Student: How does a nanobody grip helices where aromatic and aliphatic side chains lie among charges of both signs? That is the problem posed by the J domain of human DnaJ homolog subfamily B member 2.

The target is: ASYYEILDVPRSASADDIKKAYRRKALQWHPDKNPDNKEFAEKKFKEVAEAYEVLSDKHKREIYDRYGRE

The starting nanobody is: DVQLVESGGGLVQPGGSLRLSCAASGFTISGYSTGWFRQAPGKEREFIGAISRGDKFTYYAISERGRFTISRDNSKNTLYLQMNSLRPEDTAVYYCAAASEGGIFNIFEDGYKYWGQGTLVTVSS

Predicted complex (target, then binder):
């Protein structure tokens, strides 16, 4: 899944939209909020955080939009 | 009251290692989510990693995975950041931070109520 799909935002999302989406998704999947499913939640949290790390940086986002995860 | 004091910063050669300490007073560190941030000259403060209350979950920023380790020594009420394979790009002021009581950590500064004053790490050949 693309980083945009992971954050549940459109490809055209603004930096502010990306930050808001990250906040929502990271809280949703925080292991402390998911005691009955900690391993899955930890995996999802890491995916959400990775998506944000790339999409929140203009240069990394430009590279991602052009080449994907490569 | 609540205080966080970083130490252990200094000058180190590329490829070297440093361990930063963050001594907490005024609260029991194991009851709080705590973490590390850094700020390089001219850049915004950047999340490094955090450990949740009760040491149940530790998360690292992707760019730092494999090189940095967060731990706590609850008997000394101290948070640590072990940094290995240091590079010039790691030059920054390093801050420890703690969430509010009852809070969970996140990767944003606004999830943390208490901050240390920072310790400078310079990586230079």
């Amino acid at each position: 899944a693309s980083y945009y799909e992971i954050l549940d935002v459109p490809r055209s999302a603004s930096a502010d939209d990306i930050k808001k989406a990250y906040r929502r998704k990271a809280l949703q999947w925080h292991p402390d909020k998911n005691p009955d499913n900690k391993e899955f939640a930890e995996k999802k949290f890491k995916e959400v955080a990775e998506a944000y790390e790339v999409l929140s940086d203009k240069h990394k986002r430009e590279i991602y939009d052009r080449y994907g995860r490569e | 009251d609540v205080q966080l004091v970083e130490s252990g910063g200094g000058l180190v050669q590329p490829g070297g290692s440093l361990r930063l300490s963050c001594a907490a007073s005024g609260f029991t560190i194991s009851g709080y989510s705590t973490g590390w941030f850094r700020q390089a000259p001219g850049k915004e403060r950047e999340f490094i990693g955090a450990i949740s209350r009760g040491d149940k979950f530790t998360y690292y920023a992707i760019s730092e995975r494999g090189r940095f380790t967060i731990s706590r020594d609850n008997s000394k009420n101290t948070l640590y950041l072990q940094m290995n394979s240091l590079r010039p790009e790691d030059t920054a002021v390093y801050y420890c931070a703690a969430a509010s009581e009852g809070g969970i950590f996140n990767i944003f500064e606004d999830g943390y109520k208490y901050w240390g004053q920072g310790t400078l790490v310079t990586v230079s050949s």

Tutor: Its CDR2 and CDR3 loops make most of the contacts. We number each chain sequentially, without an antibody scheme, and compare each mutant with the parent sequence, the best design so far. All structures and binding effects here are computed, and none has been checked by experiment.

Student: What does S52→N in CDR2 do?

Tutor: It is predicted to leave binding about the same. Serine only grazes target D32, while the longer asparagine hydrogen-bonds to it. That brings no clear benefit, so S52 stays.

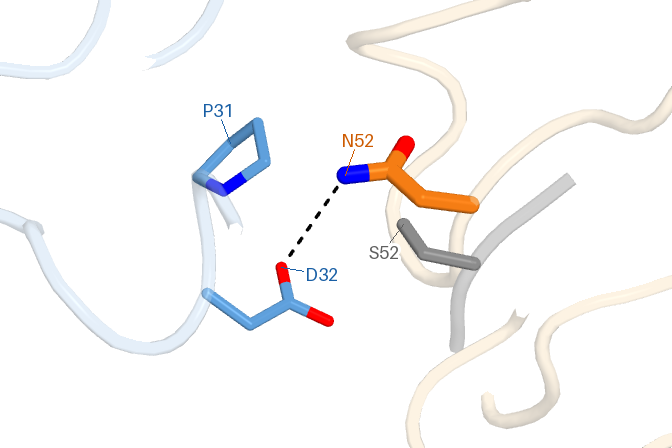
S52→N near target P31 and D32, with the old side chain gray, the new one orange and target residues blue. The close-ups each come from a single predicted structure, whose polar contacts are dashed; only those that persist from model to model count as bonds in the text.

Student: And I104→W in CDR3?

Tutor: The edit is predicted to be harmless, but no improvement, and is not kept. Isoleucine lies against target L27, H30, D32 and K33. Tryptophan keeps the first two and exchanges the others for F45, perhaps an even trade.

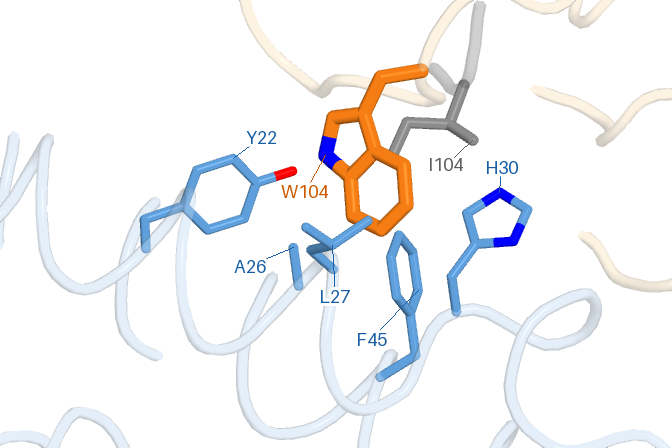
I104→W, overlaid on the new pose, with target L27, H30 and F45.

Student: What about I104→F with N106→S?

Tutor: Expected affinity hardly changes. Phenylalanine touches the same target residues as isoleucine, and neither side chain at 106 makes a lasting contact. Binder F105 gains packing against target H30, but the parent sequence stands.

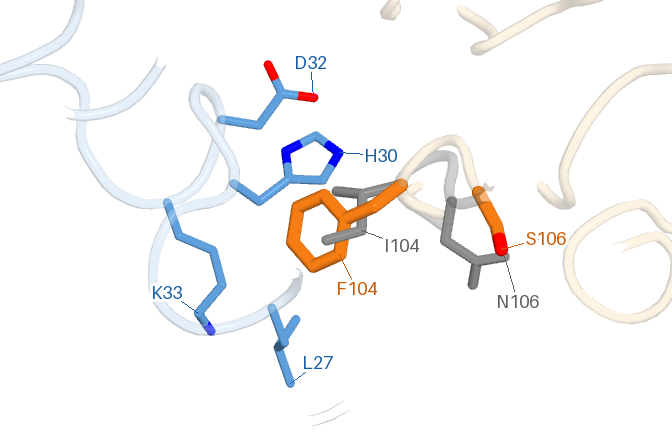
I104→F and N106→S with target L27, H30, D32 and K33.

Student: Does A99→G in CDR3 matter?

Tutor: It is predicted to be roughly neutral and is left behind. Alanine has no consistent target contact, and the mutant's placement is too uncertain to interpret.

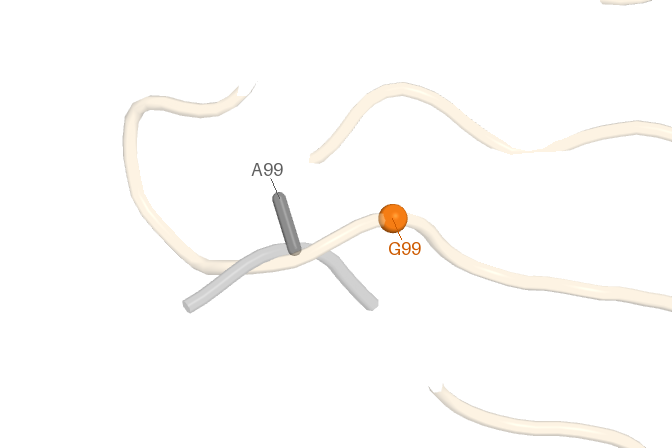
A99→G, with no target residue close enough to draw.

Student: How about Y59→R in CDR2 with I107→V in CDR3?

Tutor: The pair is predicted to weaken binding. Y59 rests on target K46 and A49, and I107 on target Y22 and Y52. Placing a positive charge near lysine or shortening a hydrophobic side chain could each be costly, but the mutant has no reliable pose, and neither edit can be singled out.

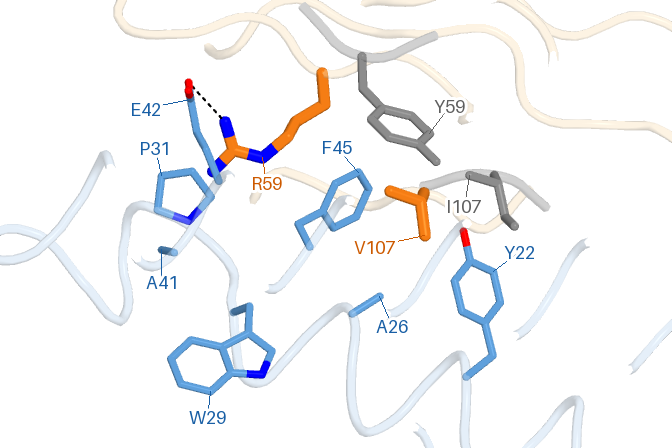
Y59→R and I107→V with target residues including Y22, P31 and F45.

Student: What happens with D110→F in CDR3?

Tutor: That is expected to reduce affinity. Aspartate forms a salt bridge with target R23, which an uncharged ring cannot replace. This is the likely cause, although the new arrangement is uncertain.

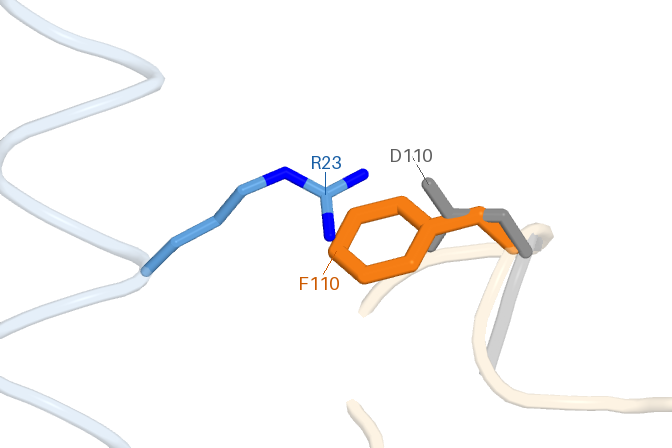
D110→F, overlaid on the earlier pose, with target R23.

Student: And F108→L, in the same loop?

Tutor: It is predicted to strengthen binding, and L108 enters the parent sequence. Phenylalanine contacts target K19, Y22, R23 and Y52. Leucine keeps all but K19, while binder I107 now also reaches target A49. The smaller hydrophobic side chain may let the loop settle more comfortably.

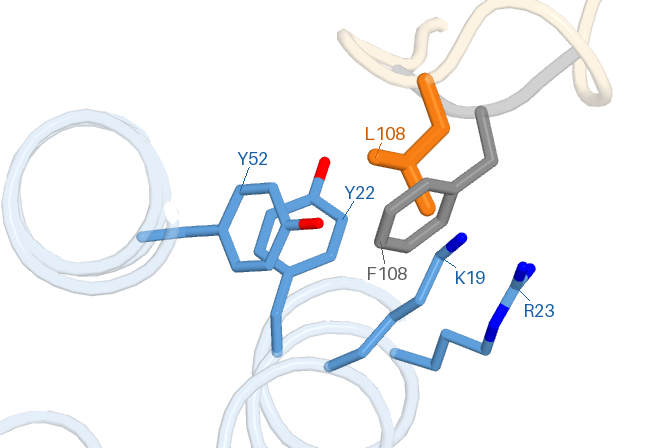
F108→L with target K19, Y22, R23 and Y52.

Student: What do F57→Q and Y59→N do together in CDR2?

Tutor: They are predicted to be very harmful. F57 covers target P31, E42, F45 and K46. In this parent, Y59 lies against target K46, A49 and E53, hydrogen-bonding to E53 and the E50 backbone. Smaller polar amides probably cannot replace those broad rings, though the mutant cannot be placed with confidence.

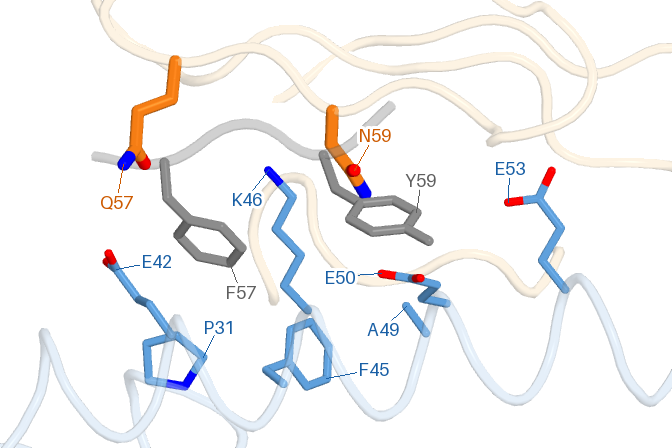
F57→Q and Y59→N with target P31, F45, K46 and E53.

Student: What about D110→W?

Tutor: Binding is predicted to weaken greatly. No dependable pose emerges, but tryptophan, like phenylalanine, removes the charge that pairs with target R23. Aromatic bulk seems a poor substitute.

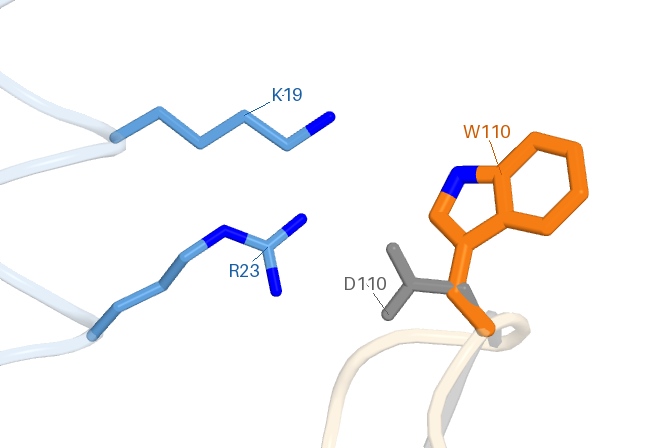
D110→W, overlaid on the earlier pose, with target K19 and R23.

Student: How does I107→H fare?

Tutor: It is expected to enhance affinity and is carried forward. Histidine preserves isoleucine's packing against target Y22, A49 and Y52 and its backbone hydrogen bond to Y22. It adds hydrogen bonds to Y22 and E53, so a ring with polar nitrogens seems to suit this partly polar patch. The gain comes despite binder R53 losing a salt bridge to target D32, and Y59 its bond to the target E50 backbone.

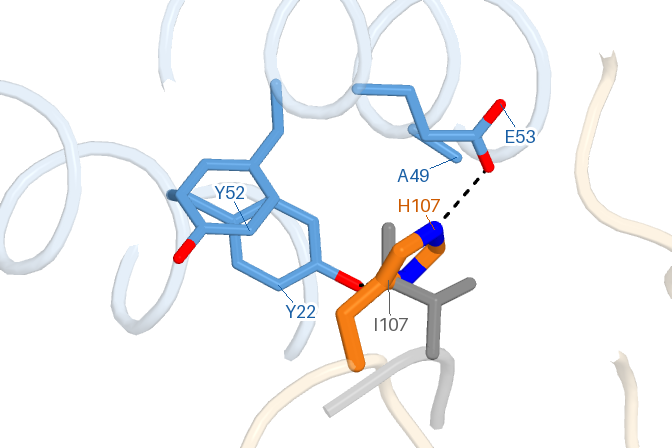
I107→H with target Y22, A49, Y52 and E53.

Student: And S52→N combined with G111→E in CDR3?

Tutor: Together they are predicted to be helpful, and both join the parent sequence. Where serine only brushes target H30 and D32, asparagine packs against D32 and hydrogen-bonds to it. Binder F57 also picks up target K46, while position 111 has no stable contact before or after. Since S52→N alone is neutral in the starting design, neither edit can take sole credit.

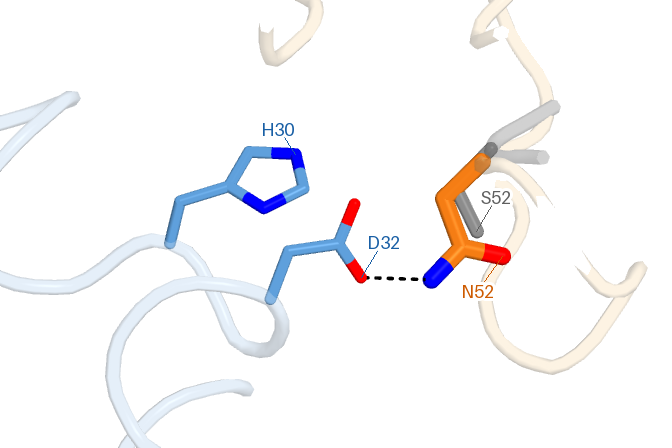
S52→N with target H30 and D32.

Student: What does Y59→L do?

Tutor: It is expected to reduce affinity sharply. Leucine still touches target F45, K46 and A49, but loses tyrosine's packing and hydrogen bond with E53. A new salt bridge from binder E111 to target R23 does not compensate. Tyrosine's reach and hydroxyl both appear to matter.

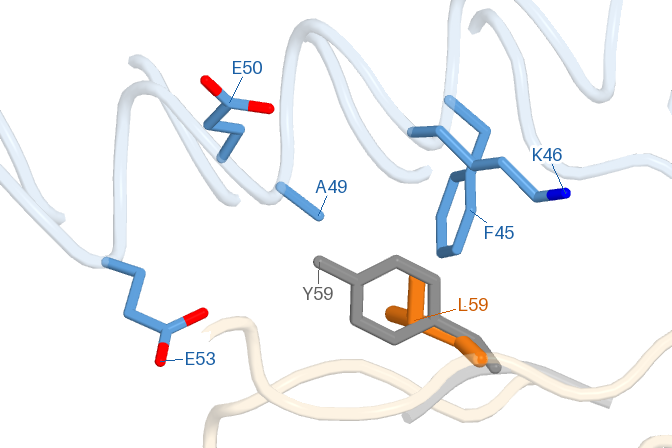
Y59→L with target F45, K46, A49 and E53.

Student: And F57→Y?

Tutor: This is predicted to weaken binding severely, though it adds only a hydroxyl. Phenylalanine's seat among target P31, E42, F45 and K46 may lack room or a partner for that group. Without a trustworthy pose, that remains a guess.

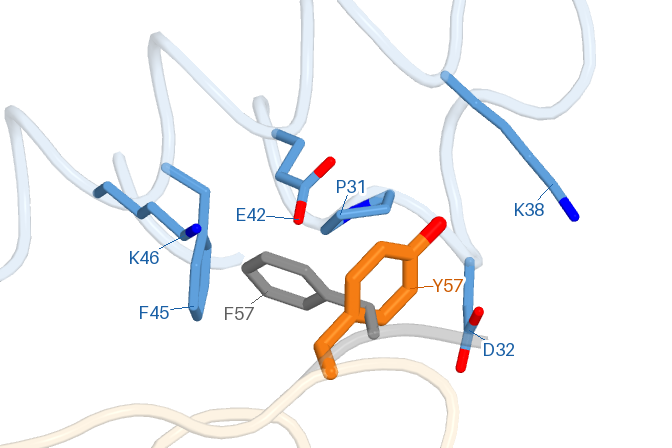
F57→Y with target P31, E42, F45 and K46.

Student: What about L108→Y?

Tutor: It is predicted to be very harmful. Leucine now sits against target K19, Y22, R23 and Y52, whereas tyrosine's placement is unresolved. Because leucine also outperforms phenylalanine, an aromatic ring may be too bulky here.

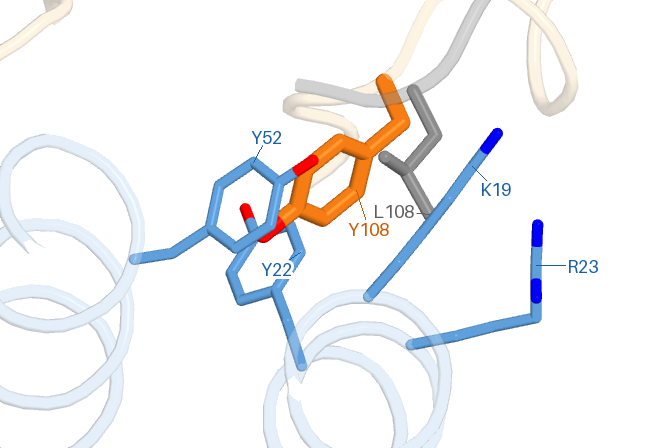
L108→Y, overlaid on the earlier pose, with target K19, Y22, R23 and Y52.

Student: How does E101→D in CDR3 turn out?

Tutor: The edit is expected to reduce affinity greatly. Neither acid consistently touches the target, so direct contacts do not explain it. Elsewhere, binder N52 loses target D32 and binder Y59 loses target F45, while binder F105 gains target R23 and A26. The shorter side chain may reshape the loop and shift the interface.

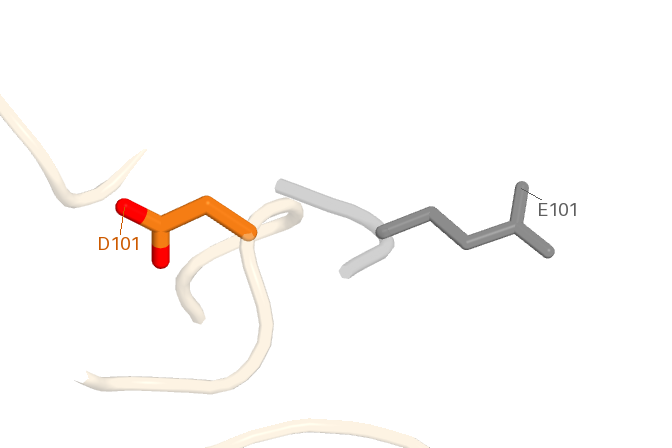
E101→D, overlaid on the new pose, with no target residue close enough to draw.

Student: What about I104→W with D110→E?

Tutor: Predicted binding weakens substantially. Isoleucine contacts target L27, H30 and K33, but tryptophan retains only H30, and binder N52 and F105 lose some packing too. Glutamate keeps the bridge to target R23 and adds one to K19, so an extra salt bridge guarantees nothing. I104→W alone is neutral in the starting design, which leaves the blame here unsettled.

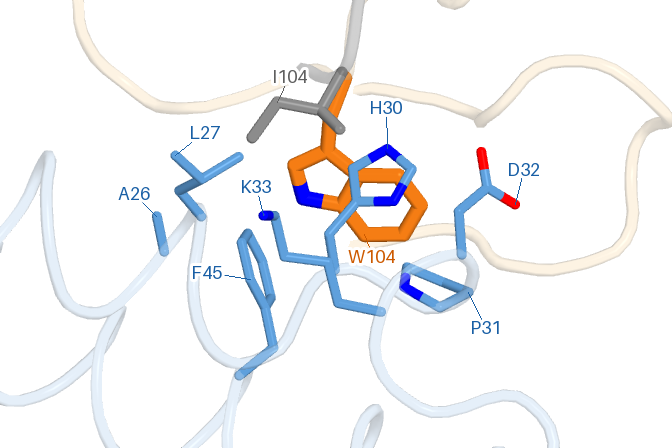
I104→W with target L27, H30 and K33.

Student: And F105→M with D110→G?

Tutor: This CDR3 pair is predicted to be strongly harmful. Phenylalanine presses against target H30 and F45, which methionine merely skims. Glycine gives up the salt bridge to target R23, although binder E111 forms one instead. Either loss could contribute.

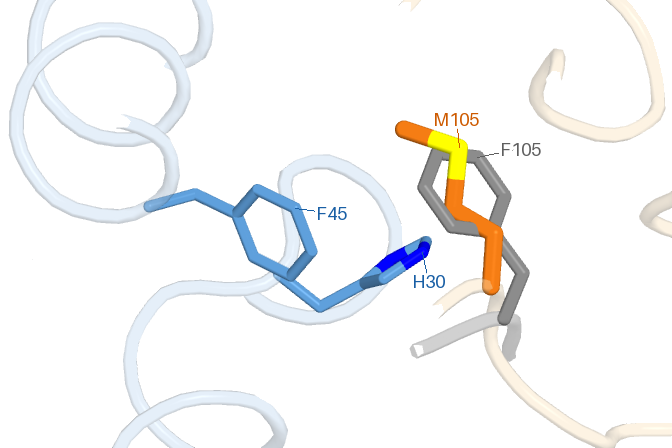
F105→M with target H30 and F45.

Student: What happens with Y59→S and L108→K?

Tutor: They are expected to reduce affinity by a wide margin. Serine is probably too short to span target F45, K46, A49 and E53 as tyrosine does, and lysine would bring positive charge to leucine's place beside target K19 and R23. Both explanations are tentative, since the mutant has no reliable pose.

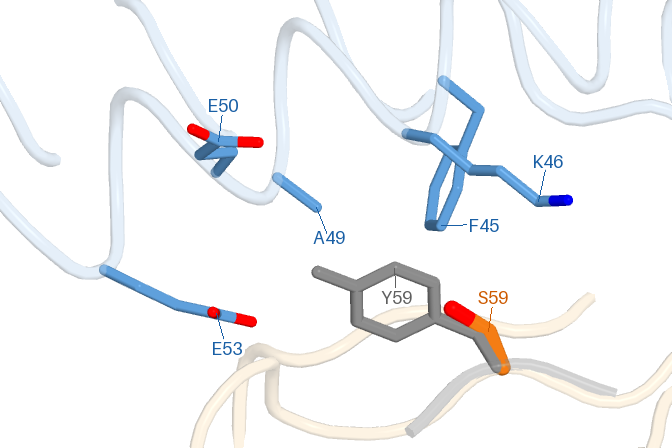
Y59→S, overlaid on the earlier pose, with target F45, K46, A49 and E53.

Student: Which design is best overall?

Tutor: The one carrying S52→N, I107→H, F108→L and G111→E. It is predicted to bind far more strongly than the start, with moderate confidence in its modeled interface.

Its sequence is: DVQLVESGGGLVQPGGSLRLSCAASGFTISGYSTGWFRQAPGKEREFIGAINRGDKFTYYAISERGRFTISRDNSKNTLYLQMNSLRPEDTAVYYCAAASEGGIFNHLEDEYKYWGQGTLVTVSS

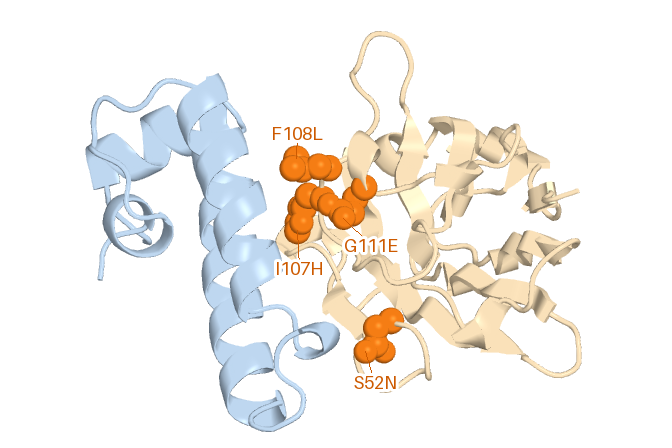
The final complex, with the target pale blue, the binder pale orange and side chains that differ from the start as orange spheres.

Student: So what does this target want from a binder?

Tutor: In CDR2, the predictions favor phenylalanine at 57 against target P31 and F45, and tyrosine at 59 reaching target E53. Binder N52 and R53 engage target D32, while framework I62 rests on target E50 and E53.

In CDR3, they favor hydrophobic I104 and F105 around target H30, a hydrogen-bonding histidine at 107 for target Y22 and E53, a compact leucine at 108, and aspartate at 110 facing target R23.

They argue against aromatic rings at binder positions 108 and 110, adding a hydroxyl at 57, or replacing tyrosine at 59. They also favor leaving E101 alone, since even a conservative edit without direct contacts can disturb the modeled interface.